Interviewer: A tryptophan sits on a strand of our target, a DUF6228 family protein from Pseudonocardiaceae, amid hydrophobic side chains. The binder is a 92-residue minibinder.

Target sequence: MRFAVYLQARDMDARVQGITNYVTGRGLARFIDGLDFRGWRGEQHWVNSNRDLKVSAVYGTRGHIALTWTLRTGIFGTWEARVMTWLEAGAAKDDFAARLHHFLTADEFPVVYGDGGNEFGDWPPLGCFADEQGP

Starting binder: KKYKFLVIFSIVVDDDDDATFYDLFPLLDVDEDKGDKYVRYFTYKIGGNEVTVVVIIVFDKNGDVEVYARPIKRDKNVSVVFIVFVSEEEEQ

This is the structural model for those sequences.
Amino acid sequence: MRFAVYLQARDMDARVQGITNYVTGRGLARFIDGLDFRGWRGEQHWVNSNRDLKVSAVYGTRGHIALTWTLRTGIFGTWEARVMTWLEAGAAKDDFAARLHHFLTADEFPVVYGDGGNEFGDWPPLGCFADEQGP
Amino acid sequence: KKYKFLVIFSIVVDDDDDATFYDLFPLLDVDEDKGDKYVRYFTYKIGGNEVTVVVIIVFDKNGDVEVYARPIKRDKNVSVVFIVFVSEEEEQ
């Protein structure tokens, strides 16, 4: 499935088209569904294979999850946009995961590499490939 | 052509020392053949605050989709962030 994502906030509008949910491993709906309402330590993230969309999750106080949504135009993109949203970890998170599943409609592959999934590595900094190619 | 939209409203009520968060996740099914403009209003009451938001979906003459989501009535301490997913592949 292909979809577009719009981010809209005060003084900011961003859009990326042609996003795919995943190529291998765990899809976005399963990532959100797997966020533990009891909490976890550190950051969890999901990113699609082309690095168009990243969702990072940090467990905050009082059962709220801080989701950071990042858009860019692929791994060689020249810009990125980022917003943060807060999500109650219990029923609201479950409802969100169910709505994501319905929207995506694709059969998600089973987690091939265990419950932690085969996530792509860290989302590289914007422009990092120029440094890797240079001295 | 039929489109699916998942609209995420993240509403923050900013107090001096604290923030209250509310999220809604409406799914919208929109048929381009039924019109070139689709408008939905949502009103939320959050404690002593109120916000009304609008989602406007426009299909232009080239078949492109534009989404416009904004608060149109809100108390001064209310901020809204929108995240909108739009299906691009045609089904049926």

How do they meet?

Designer: That tryptophan is the target's W69. The binder's seventh strand lies against it and pairs with the target's first strand, while other binder residues cover the helix bearing F96 and F103. Every structure and effect here comes from computational prediction, not measurement. Each trial mutates the parent, the best binder so far.

Interviewer: The first trial is F21→W/I83→K. Binder F21, on the second strand, rests on target H64 and W86; I83, on the seventh, touches target L7, W69, V83 and T85. What's the verdict?

Designer: Unfavourable, with far weaker predicted binding. No reliable bound arrangement emerges. Burying lysine's charge among hydrophobic residues is a plausible cause, though the bulkier tryptophan may contribute.

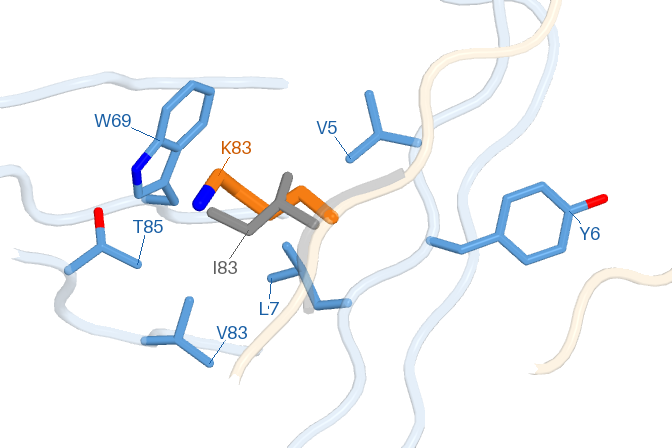
I83→K near target L7, W69, V83 and T85, with the old side chain gray, the new one orange and target residues blue. The close-ups each come from a single predicted structure, whose polar contacts are dashed; the text counts only contacts that most of the models share.

Interviewer: Next is I83→V/S87→K. Binder S87, further along that strand, touches target F103. How do you rate it?

Designer: Beneficial, by prediction, so it becomes the parent. Valine keeps target L7 and W69, while lysine adds target M1 and F3 and hydrogen-bonds to F103's backbone. A smaller side chain may seat the strand better, or the longer one may anchor its end; this trial can't separate them.

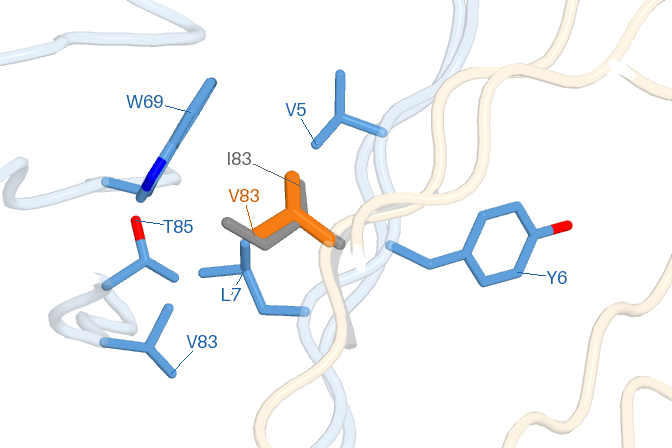
I83→V beside target L7, W69, V83 and T85.

Interviewer: Take K4→R/F21→A/F85→W. Binder K4 touches target F103, F21 covers H64 and W86, and F85 nestles among target F3, V5, L28, W69, L100 and F103. Would binding differ from the parent's?

Designer: Yes, it's predicted to be weaker. Arginine keeps F103, alanine loses H64, and tryptophan trades L100 for target L53 and L104. Binder L6 also leaves target R99. An oversized ring may shift the neighbouring packing, but the alanine could cost something too.

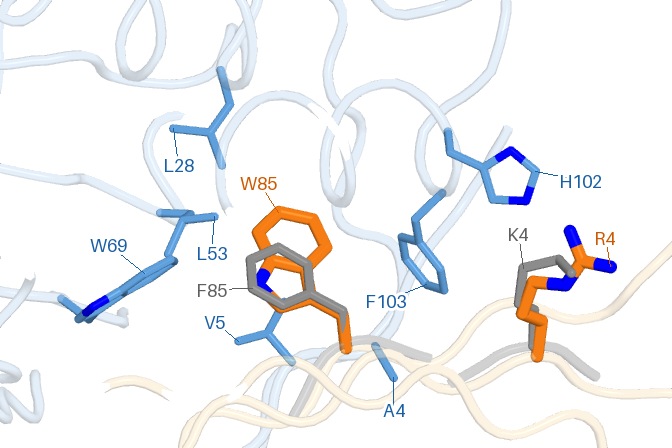
F85→W and K4→R with target V5, L28, L53, W69 and F103.

Interviewer: Now V67→N. Binder V67, on the sixth strand, leans on target Y6, and its backbone hydrogen-bonds to Q8. How does the variant compare?

Designer: It binds far more weakly in the prediction. The backbone bond survives, but the Y6 contact goes, and binder R70 loses target Q8 and D13. Valine suits strands and aromatic faces; polar asparagine probably loosens this whole stretch.

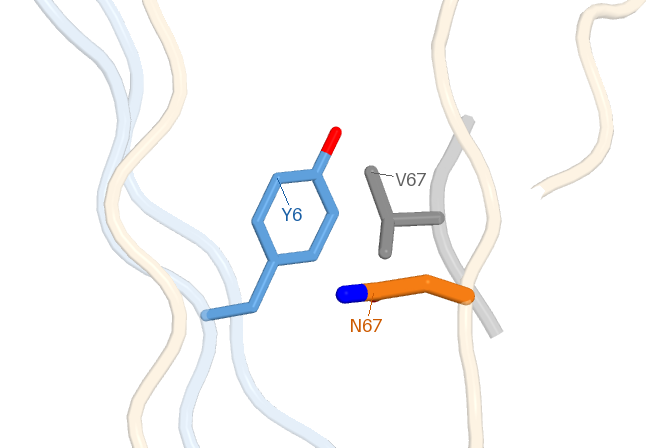
V67→N next to target Y6.

Interviewer: K4→R/V67→L/F85→W revisits the binder positions touching target F103, Y6 and the W69 pocket. Is it a worse binder than the parent, or a better one?

Designer: Worse, as modelled. Leucine preserves valine's contacts and arginine keeps F103, but tryptophan again loses L100, and binder L6 again leaves R99. Recurring with F21 intact, this casts suspicion on the shared K4→R/F85→W pair, most plausibly the larger ring.

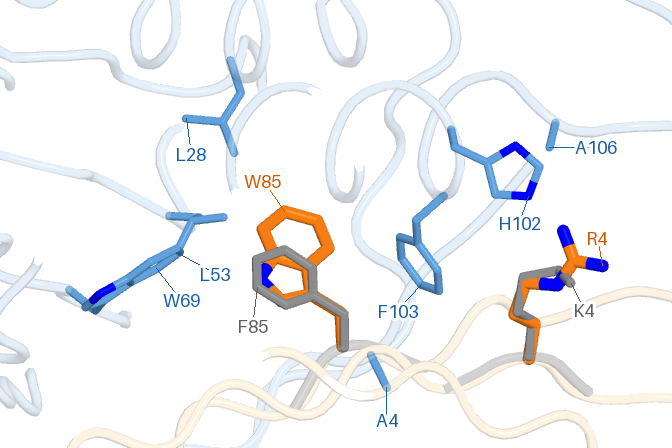
F85→W and K4→R with target L28, L53, W69 and F103.

Interviewer: In E66→D/K87→I, binder E66 only grazes target Y6 and R15, while K87 touches M1, F3 and F103. Does the association weaken or strengthen?

Designer: Neither, computationally, so the parent stays. Aspartate forms a salt bridge with R15. Isoleucine keeps lysine's packing but cannot hydrogen-bond to F103's backbone. Either these changes offset each other or neither matters much.

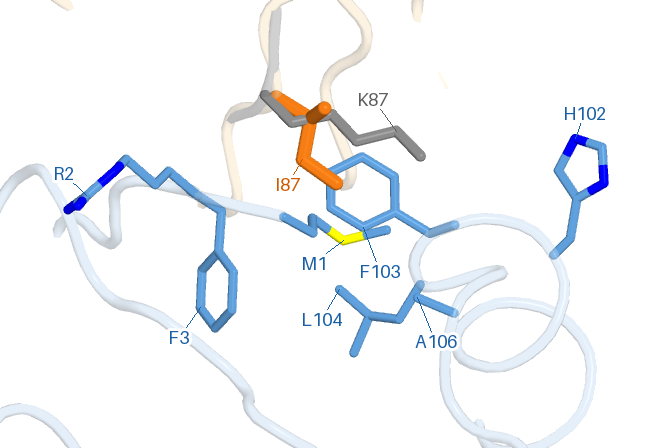
K87→I near target M1, F3 and F103.

Interviewer: Then D23→S/V83→T. Binder D23, on the second strand, touches target L87; binder V83 touches L7 and W69. Your verdict?

Designer: Neutral, with predicted binding unchanged. Serine hydrogen-bonds to the backbone of target W86, and threonine retains valine's partners. Its similar shape probably makes the hydroxyl tolerable. Neither mutation is kept here.

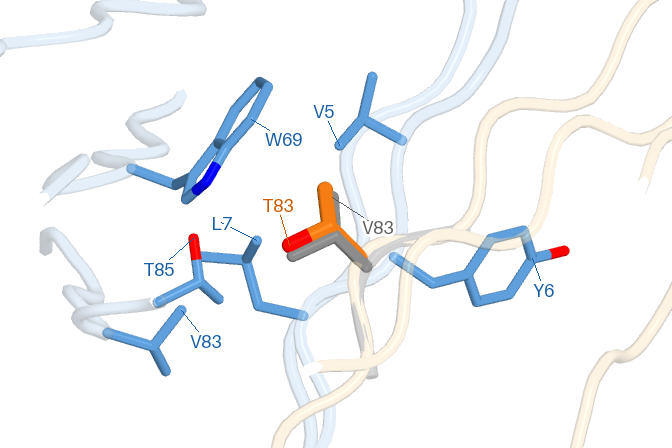
V83→T beside target L7 and W69.

Interviewer: Rate D18→E/E66→R. Binder D18 forms a salt bridge with target R62, and E66 brushes Y6 and R15.

Designer: Most likely neutral, going by the prediction. Glutamate preserves the bridge, and arginine remains at the margin. Position 66 seems too loosely engaged for even a charge reversal to matter.

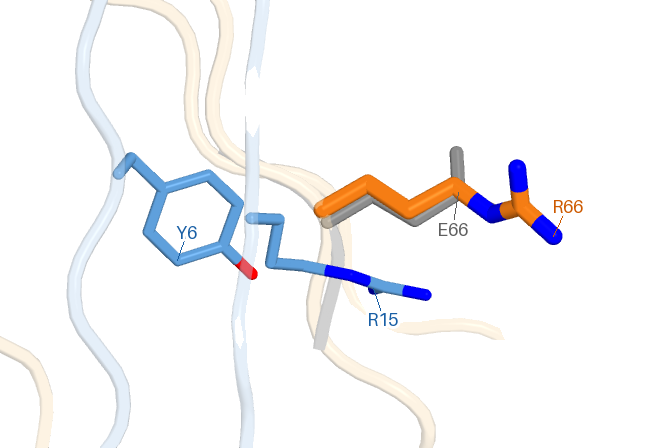
E66→R near target Y6 and R15.

Interviewer: Binder I8, on the first strand, touches target W69 and F96. Would I8→F change anything?

Designer: Yes, predicted binding is stronger, and this becomes the parent. Phenylalanine keeps both partners and reaches target T85 and L87, apparently filling spare hydrophobic space. Elsewhere, binder R74 gains a salt bridge with target D11, although binder D23 now sits near the like charge of target E88.

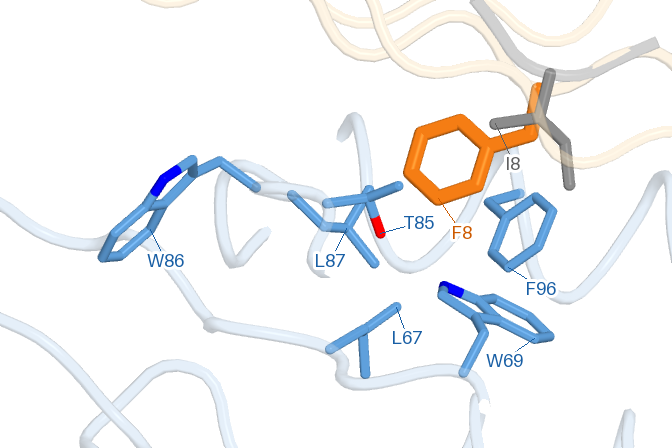
I8→F among target W69, T85, L87 and F96.

Interviewer: Binder G47 lies in a loop with no lasting target contact. How does G47→K compare?

Designer: It's expected to bind much as the parent does, and isn't kept. Lysine finds no partner either. The bridge from binder R74 to target D11 disappears, suggesting it is dispensable.

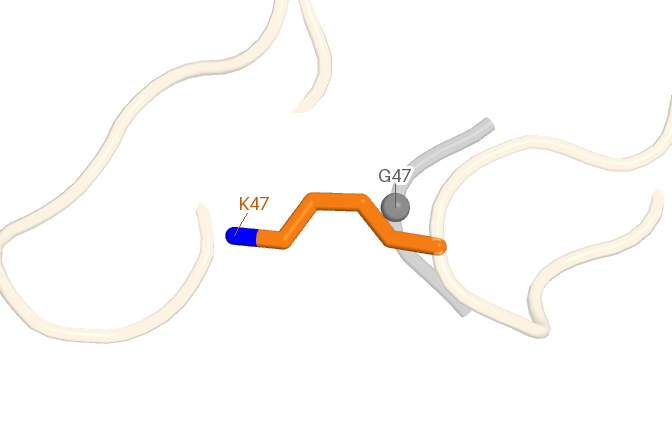
G47→K, with no target residue near enough to draw.

Interviewer: For V67→Y/V86→T, both binder valines touch target Y6, and their backbones bond to Q8 and A4 respectively. Better or worse?

Designer: Far worse, by prediction. Threonine keeps its contacts and adds packing against A4. Tyrosine still touches Y6 but loses the Q8 bond, and binder R70 loses target D13. The large ring may displace the sixth strand, though threonine's share is unknown.

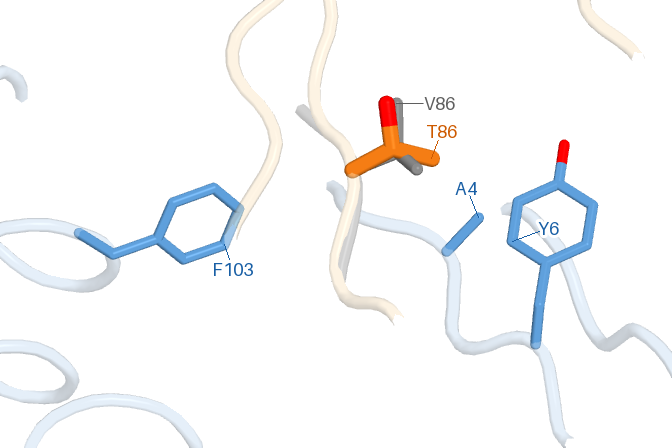
V86→T beside target A4 and Y6.

Interviewer: Consider D75→Q/V83→F/F85→I. The backbone of binder loop residue D75 bonds to target R10, while binder V83 and F85 both meet W69. Does this weaken or strengthen the association?

Designer: It greatly weakens the modelled association. Glutamine loses R10, phenylalanine adds target V5, and isoleucine retains only F3 and F103. Binder F8 also loses W69. Enlarging one position probably crowds the core while shrinking the other leaves a gap, but no mutation is isolated.

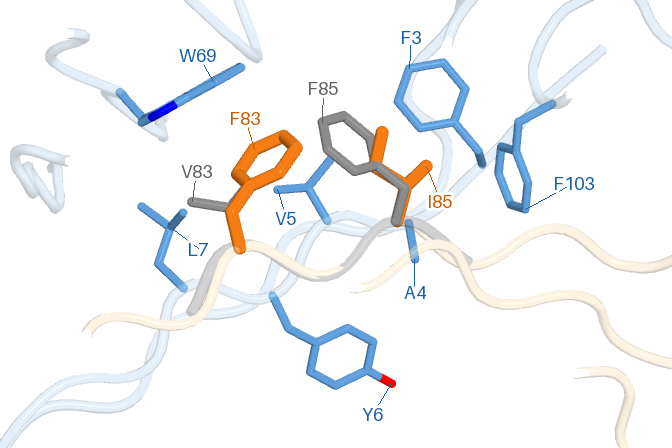
F85→I and V83→F with target F3, V5, L7, W69 and F103.

Interviewer: What's the verdict on F42→Y/V83→L? Binder F42, on the fourth strand, has no persistent target contact; binder V83 touches L7 and W69.

Designer: Unfavourable, with weaker predicted binding. Tyrosine stays off the interface and leucine keeps valine's partners, so their contacts don't explain it. Binder F25 loses packing against target R99, and V65 loses its bond to R15. Leucine's different branching might shift the fit, or tyrosine might disturb the binder's fold.

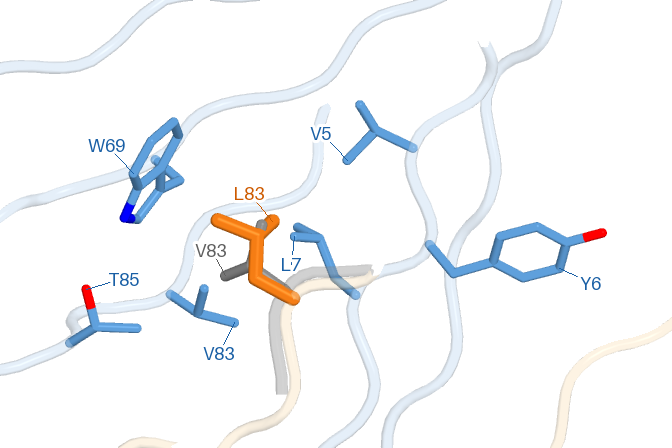
V83→L beside target L7 and W69.

Interviewer: Binder R70, on the sixth strand, hydrogen-bonds to target Q8 and forms a salt bridge with D13. How do you rate R70→Q?

Designer: Harmful, according to the prediction. Glutamine holds neither partner. Being shorter and uncharged, it presumably lacks both the reach and the attraction to D13.

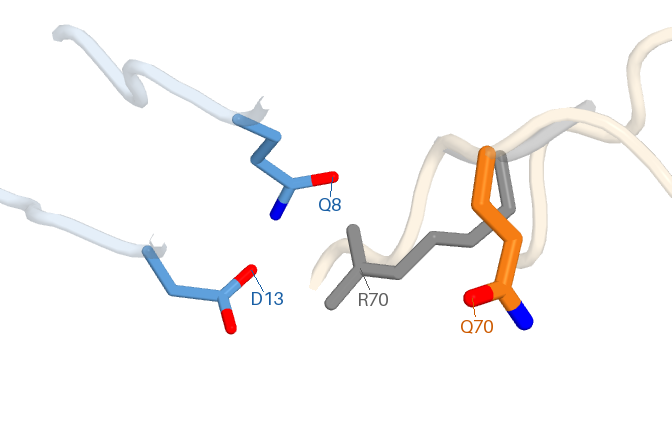
R70→Q near target Q8 and D13.

Interviewer: Now F21→Y/D23→S/F82→T. Binder F21 covers target H64 and W86. D23 touches target L87 and bonds to E88's backbone, near its negative charge. F82, on the seventh strand, packs and pairs with target Q8. Any difference?

Designer: Yes, predicted binding strengthens, and all three mutations carry forward. Tyrosine keeps both partners, serine barely contacts the target, and threonine retains only the backbone pairing. Binder R70 gains bonds to the backbones of target A9 and M12. Relieving charge repulsion may help, but D23→S was part of a neutral trial on an earlier parent, and credit can't be assigned.

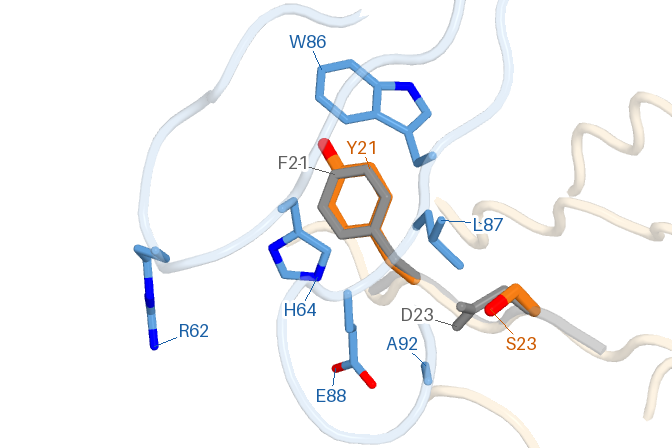
D23→S and F21→Y with target H64, W86, L87 and E88.

Interviewer: In F25→Q/Y68→N, binder loop residue F25 spreads over target L87, A92, D95, F96 and R99, while Y68 just skims Q8. How does it compare with the parent?

Designer: It's predicted to bind more weakly. Glutamine only brushes L87 and A92, and asparagine stays peripheral. Binder K4 and L27 also lose contacts with the target's helix. Removing the aromatic cover from that helix is the likelier cause.

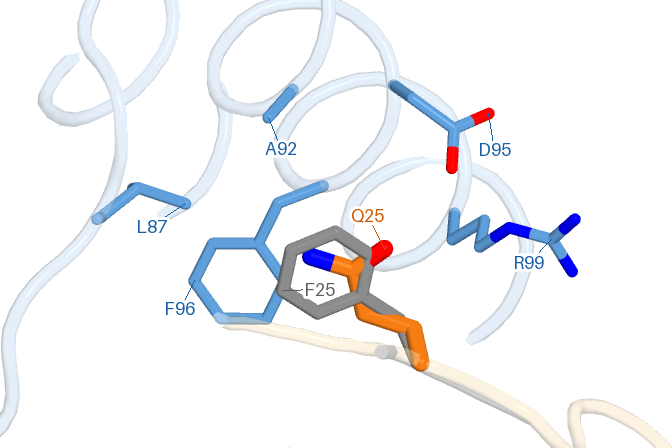
F25→Q near target L87, A92, D95, F96 and R99.

Interviewer: Which design comes out best overall?

Designer: The one carrying I8→F/F21→Y/D23→S/F82→T/I83→V/S87→K. Its interface is confidently modelled, and its predicted binding is far better than the starting binder's.

Final sequence: KKYKFLVFFSIVVDDDDDATYYSLFPLLDVDEDKGDKYVRYFTYKIGGNEVTVVVIIVFDKNGDVEVYARPIKRDKNVSVVTVVFVKEEEEQ

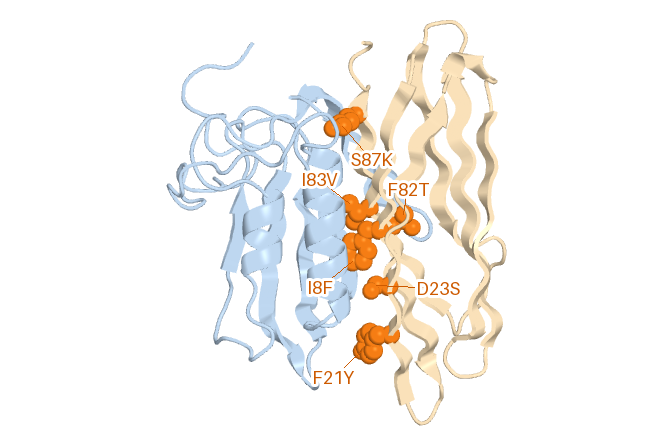
The whole final complex, with the target pale blue, the binder pale orange and side chains that differ from the start as orange spheres.

Interviewer: So what does this target want from a binder?

Designer: The predictions favor backbone pairing with its first strand and well-fitted hydrophobic packing around its W69. On the binder, that means phenylalanine at 8 and 85 and a compact, beta-branched residue such as valine at 83. They also favor aromatics at binder 25, over the target's helix, and at 21, against its H64 and W86. Binder 67 suits valine against target Y6, and 70 suits arginine reaching target D13. Binder 47 and 66 appear tolerant.

Avoid asparagine at binder 67 and losing the arginine at 70. With less certainty, since these mutations came in combinations, the predictions also disfavor charge or extra bulk at 83, resizing 85, tyrosine at 67 and a polar residue at 25.